The surface covered by this nanobody is a mostly helical patch on a HEAT repeat domain-containing protein from the Burkholderia cepacia complex. Aromatic and aliphatic side chains fill its middle, while an arginine and glutamates lie around the rim.

The target sequence: MRNLCHALEAIVEPDWPALTSPCVAALVSPRPGTRYWAAFELGRLRDPAAIPALERASGDSVSEVREEVASALKRTRNWAP

The starting nanobody: QVQLQESGGGLVQAGGSLRLSCAVSGSVSSIYNVDWYRQAPGKQRELVASLLIGGRTYYADSVKGRFTITRDNAKNTVYLQMNSLKPEDTAVYYCHAEGYTLTGGLVILEYWGQGTQVTVSS

Modelled complex:
Amino acid sequence: MRNLCHALEAIVEPDWPALTSPCVAALVSPRPGTRYWAAFELGRLRDPAAIPALERASGDSVSEVREEVASALKRTRNWAP
Amino acid sequence: QVQLQESGGGLVQAGGSLRLSCAVSGSVSSIYNVDWYRQAPGKQRELVASLLIGGRTYYADSVKGRFTITRDNAKNTVYLQMNSLKPEDTAVYYCHAEGYTLTGGLVILEYWGQGTQVTVSS
């Protein structure tokens, strides 16, 4: 599982914004594990374009997903140059 | 490219315990999620427990406090420990995994095991 994260990180430059859109789409998956993964990855990417989608996902029916969405929002909003 | 093999199902008395195993093989580095689902006769398949990316766990309300999902990374195996079993837990239990591929863009893939029967007698 850690190799997955590194593989995505290796592809992010300069394709970082290209990964945001598919992860945003995954935030509305019917499967909680997919939504959790999407929130986790968006928090790692810290792309501000994801903020509206993360805000919409804040009411997720699954507490673990809600917590990860909140963490992703905090990371993305509080990122400092 | 990912294979899932369940084991550990069987017949158990109500109040008893059982441990299911799911051996994960193949391209395991692409897997971000491993789940247990179950399907009772005449019912829809339902999510029971998940091992999420980063080590977090999720449980359906009906099993919370009784079931525990864990992993042994050295064996690429995920377990479902089922305690305080009830007749309503009777079902075929399926291992399920999700992963991704970057070939041709980001694509999310699902993998299913063949299932293992759990029967809880009263």

All the structures and outcomes described here were computed, and none was measured in an experiment. Residues are numbered sequentially along each chain, not by an antibody scheme.

At the start, the binder's Y32, I53, L106 and I108 gathered around target W37, and its CDR2 loop lay along target Y36. Binder R56 formed a salt bridge with target E67, while binder E98 and E110 both paired with target R31. Each round changed one residue in the best design so far, called the baseline, and was judged against it.

The first round tried Y100H in CDR3, where the tyrosine only grazed target A7, L8 and W37. Predicted binding was sharply reduced. The model could no longer place the binder with confidence, so there were no new contacts to read. The more polar histidine may have been a poor neighbor for these hydrophobic residues.

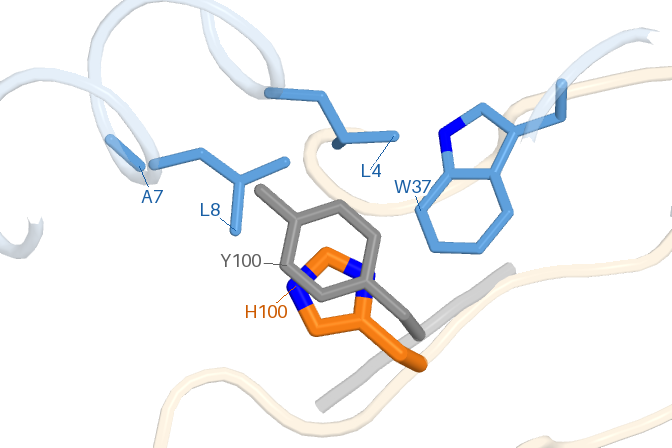
Y100H laid onto the earlier design's pose near target L4, A7, L8 and W37, with the old side chain gray, the new one orange and target residues blue, as in every close-up. The close-ups each come from a single predicted structure, whose polar contacts are dashed; some don't hold up in repeat predictions, and the text doesn't count them.

Round two made V34S in CDR1, replacing a valine that had no consistent contact with the target. The change was predicted to be helpful, and it entered the baseline. Serine made no lasting contact either, but the binder settled into a different position. The benefit may have been indirect, through the way the loop was supported, though the contacts do not explain it.

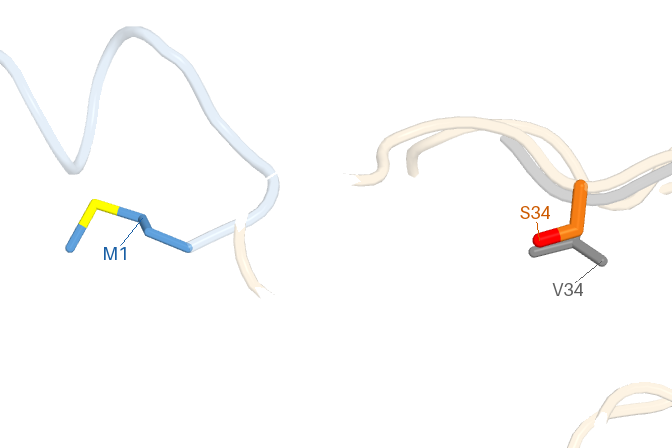
V34S, shown with target M1.

Next came I31H, also in CDR1, at an isoleucine that brushed target R2. By the model, this variant was far less likely to bind, and it had no reliable placement on the target. A bulkier, polar ring may fit poorly where a compact hydrophobic side chain had been, but without a trustworthy structure that remains a guess.

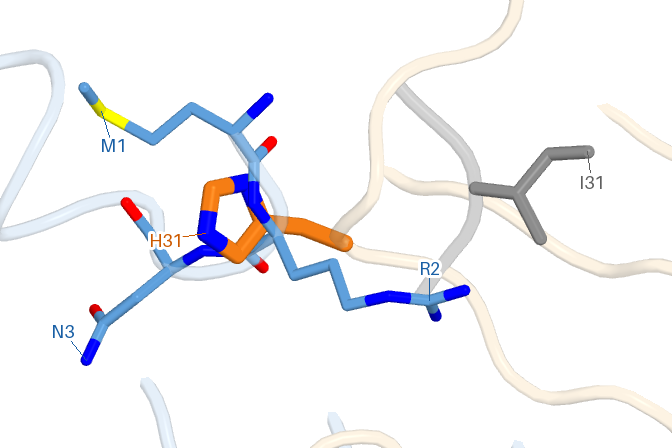
I31H laid onto the earlier design's pose, near target M1, R2 and N3.

Y32F removed the hydroxyl from a CDR1 tyrosine resting against target W37. Predicted binding improved, and F32 was carried forward alongside S34. The phenylalanine stayed on W37. Elsewhere, binder L102 gained contact with target L8 and binder Y58 lost touch with target E64. The ring was probably the useful part of the tyrosine, since a hydroxyl without a hydrogen-bond partner can be costly to bury.

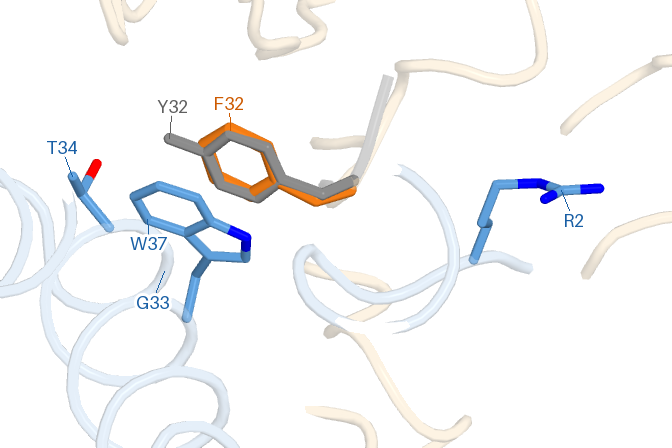
Y32F among target R2, G33, T34 and W37.

The fifth round moved to CDR2 with L52P, at a leucine lying against target Y36. This was expected to hurt badly, and the model found no convincing arrangement for the complex. Proline has little reach, restricts the backbone and lacks an amide hydrogen, so it may have both uncovered Y36 and distorted the start of the loop.

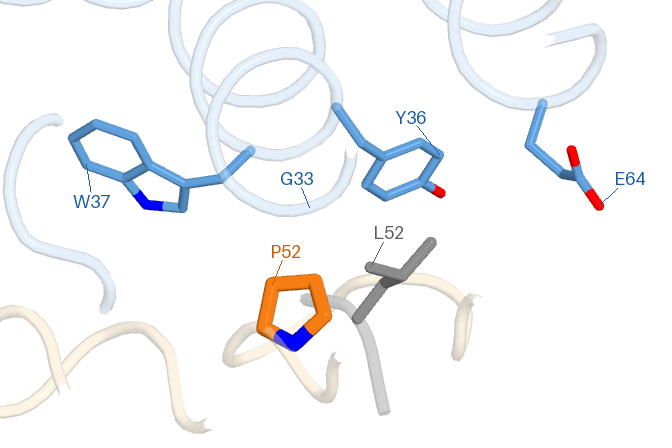
L52P, with target G33, Y36, W37 and E64.

In CDR3, E110M replaced a glutamate that lay against target R31 and formed a salt bridge with it. The model judged the swap harmful. Methionine still touched the arginine but could not pair with its charge, and binder E98 lost its packing against R31 too. This suggests that the negative charge mattered, beyond simply having a side chain of about the right length.

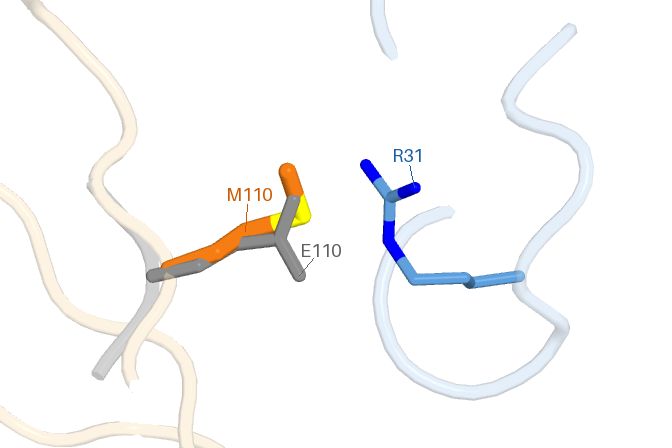
E110M beside target R31.

G54S added a side chain to a CDR2 glycine that made only glancing contact with target M1 and F40. Predicted binding fell steeply. The serine did lie against target Y36 and hydrogen-bond to it, but binder R56 lost its own contact with Y36, and binder L102 came away from target L8. The loop may need glycine's small size or backbone freedom here. A new hydrogen bond can cost more than it gains if it unsettles the neighbors.

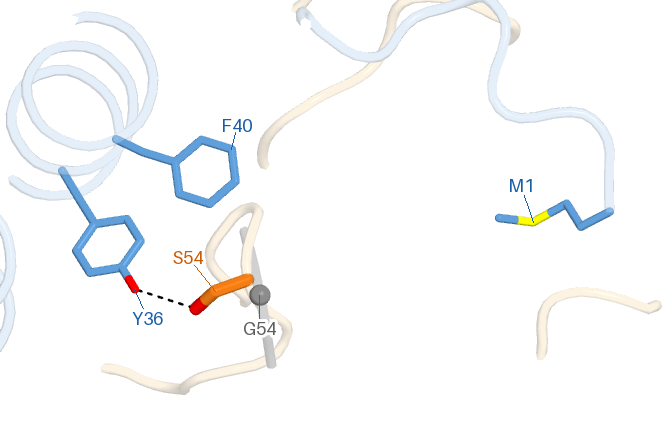
G54S, with target M1, Y36 and F40.

Round eight tested Y100I, with the binder's tyrosine by then sitting against target L4 and A7. Predicted binding was essentially unchanged, so the baseline kept Y100. Isoleucine contacted target A7, L8 and W37, while binder L102 lost target L8 and binder L106 lost target L4. It appears that one set of hydrophobic contacts was traded for another of similar value.

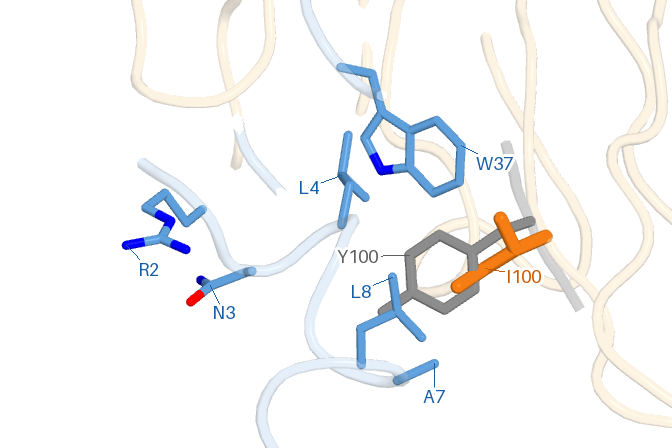
Y100I among target R2, N3, L4, A7, L8 and W37.

Y58H altered a CDR2 tyrosine that leaned on target V62. The variant was more likely to bind, by the model, and became the baseline. Histidine kept the V62 contact while also touching target E64 and hydrogen-bonding to it, and binder L52 gained an E64 contact as well. The shorter ring probably put a hydrogen-bond donor where the glutamate could use it, which suits this acidic edge of the site.

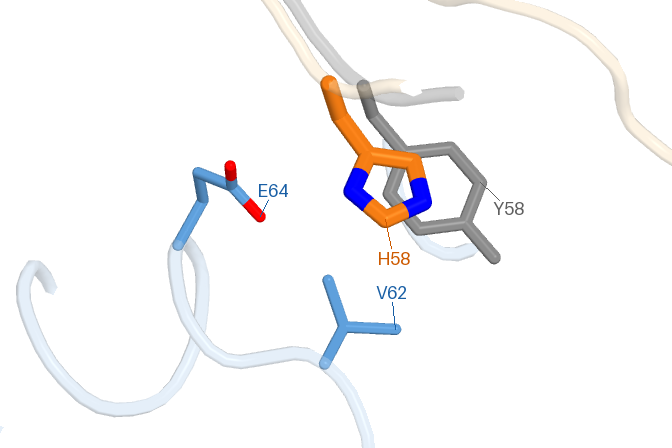
Y58H beside target V62 and E64.

The tenth round made L102H in CDR3, where the leucine was only just in touch with target L4. Predicted binding was reduced. Histidine found no persistent partner, the binder moved on the target, and binder I53 lost contact with target N3. The repositioning may have been the cost, as the leucine had little direct contact to give up.

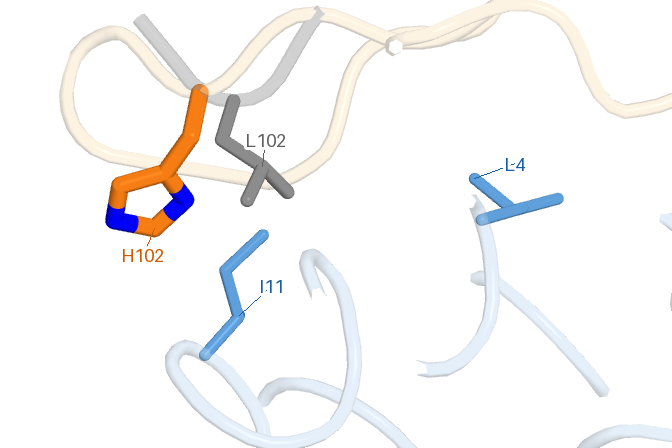
L102H, with target L4 and I11.

L52F put an aromatic ring in place of the CDR2 leucine, which now touched target Y36 and E64. This was expected to help, and F52 joined the baseline. Phenylalanine retained both contacts and extended to target P32 and G33. Because glycine has no side chain, G33 leaves an exposed stretch of helix that a broad, flat ring could plausibly cover while still meeting Y36.

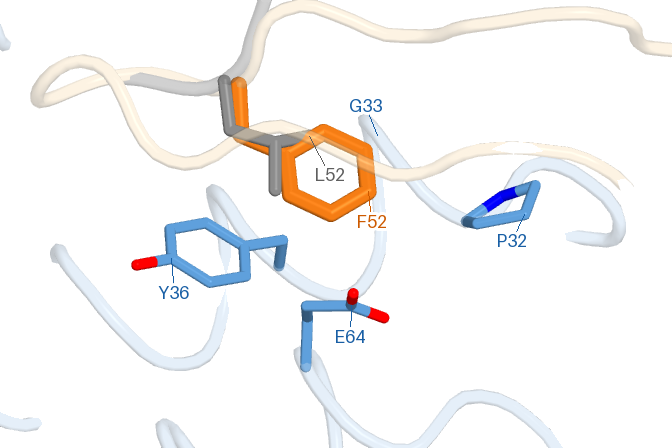
L52F against target P32, G33, Y36 and E64.

F52I then exchanged that ring, with its contacts to target P32, G33, Y36 and E64, for a branched aliphatic side chain. Predicted binding dropped a long way, and F52 stayed. Isoleucine reached only G33 and Y36. Binder H58 lost both its packing and its hydrogen bond with target E64, and binder E98 lost its packing on target R31. New R31 contacts from binder Y37 and H96 evidently did not compensate. Together with leucine and proline, this suggests that the position rewards reach and a flat face, and that hydrophobicity alone is not enough.

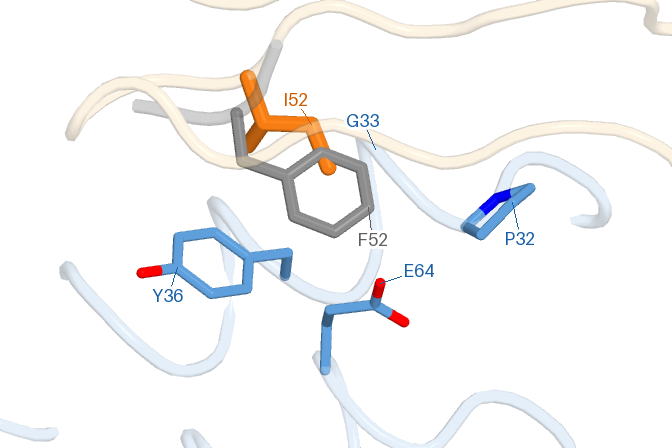
F52I, with target P32, G33, Y36 and E64.

One residue along, I53P replaced an isoleucine that touched target N3, Y36, W37 and F40. The change was predicted to be harmful. Proline held on to the three aromatic residues but lost N3, while binder E98 gained a hydrogen bond to the backbone of target T34. The smaller ring may have filled the aromatic cluster less well, or constrained the loop unfavorably.

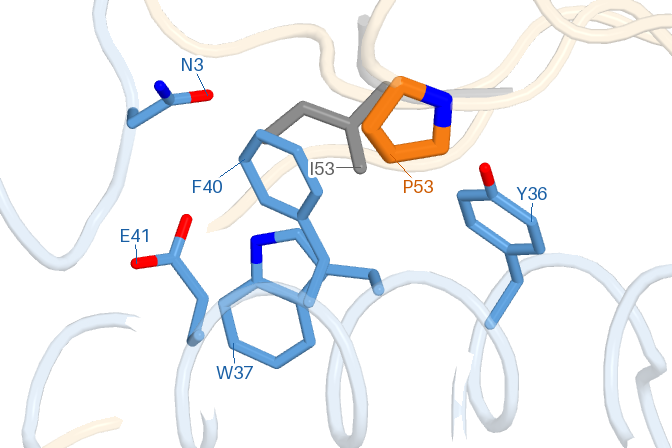
I53P among target N3, Y36, W37, F40 and E41.

Round fourteen tried Y100P in CDR3, where the tyrosine's contact was now with target L4. The model found it harmless but no better, and it was not adopted. Proline touched L4 just as tyrosine had. This part of CDR3 seemed to accommodate a proline more easily than either CDR2 position did, and a small nonpolar surface was apparently sufficient.

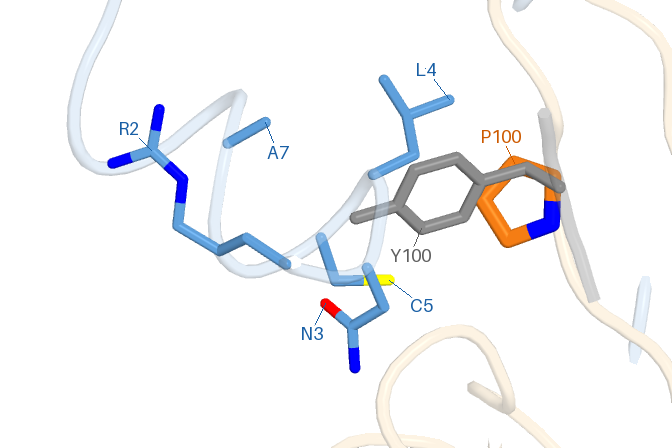
Y100P near target R2, N3, L4, C5 and A7.

L102E introduced a charge at the CDR3 leucine, which in this baseline lay against target L4. Predicted binding stayed about level, and the leucine remained. Glutamate made no stable contact, perhaps because it could face the solvent, and binder I53 lost target N3. The histidine variant had shown the same losses, so they do not explain why only histidine was predicted to hurt. That comparison also spans different baselines.

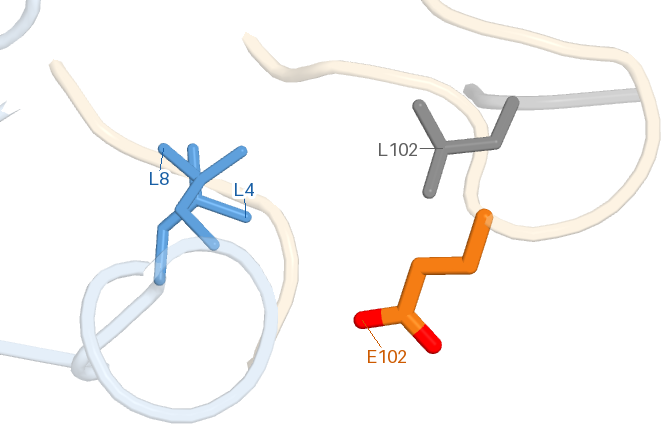
L102E, with target L4 and L8.

I31V trimmed a carbon from the CDR1 isoleucine, which skimmed target M1. It made no real difference to predicted binding and was left out of the baseline. Valine rested against M1, and binder I53 again lost target N3, suggesting that this contact counted for little. Unlike histidine, valine preserved the branched, nonpolar character of the position, which may be why it was tolerated.

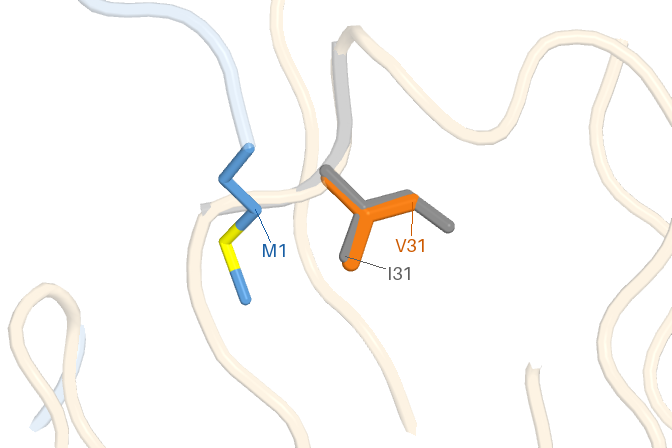
I31V beside target M1.

Y100F removed the hydroxyl from the CDR3 tyrosine lying against target L4. The predicted effect was neutral, so Y100 was retained. The binder adjusted its position, and phenylalanine met target H6, L8 and W37. Binder I53 exchanged target N3 for C5, and binder L102 picked up target I11. This hydrophobic edge seemed to allow several arrangements of similar worth. Of the replacements at this position, only the polar histidine was predicted to hurt, although it was tested on the starting design.

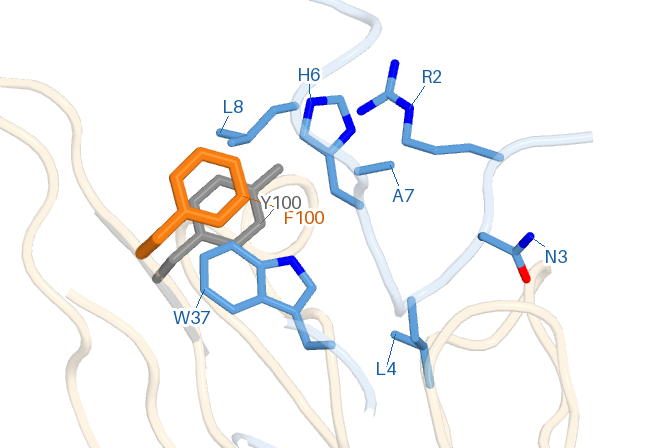
Y100F among target R2, N3, L4, H6, A7, L8 and W37.

The best design overall carried Y32F + V34S + Y58H + L52F. Its predicted binding was far better than that of the starting nanobody, and the model was confident in its interface.

Its sequence: QVQLQESGGGLVQAGGSLRLSCAVSGSVSSIFNSDWYRQAPGKQRELVASLFIGGRTHYADSVKGRFTITRDNAKNTVYLQMNSLKPEDTAVYYCHAEGYTLTGGLVILEYWGQGTQVTVSS

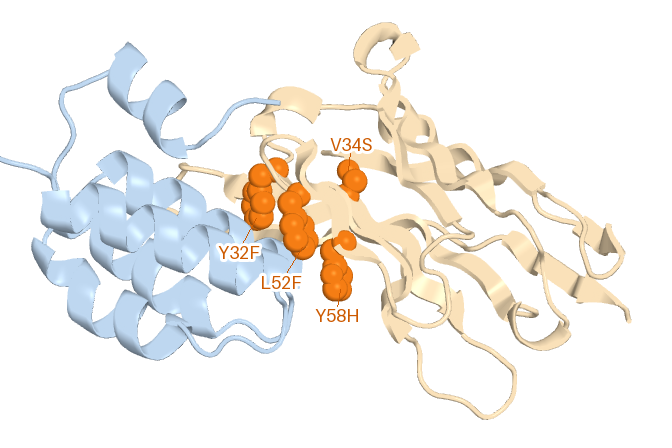
The whole final complex, with the target pale blue, the binder pale orange and the side chains that differ from the start as orange spheres.

For this target, the predictions favor a hydrophobic center covering its Y36, W37 and F40. On the binder, that means phenylalanine at 32 against target W37, isoleucine at 53 across the aromatic cluster, and phenylalanine at 52 spanning target P32, G33, Y36 and E64. Binder L106 and I108 also cover W37, though neither was varied.

At the rim, the predictions favor matched polar partners: histidine at binder 58 for target E64, and glutamate at binder 110 for target R31. The salt bridges from binder E98 to target R31 and from binder R56 to target E67 persisted in the best design, but were not tested directly. Away from the direct contacts, serine was preferred to valine at binder 34.

Binder positions 31, 100 and 102 accepted some substitutions without predicted gain, but histidine was disfavored at all three. The model also argues against proline at 52 or 53, isoleucine at 52, removing the charge at 110, and replacing the glycine at 54 with even a side chain as small as serine.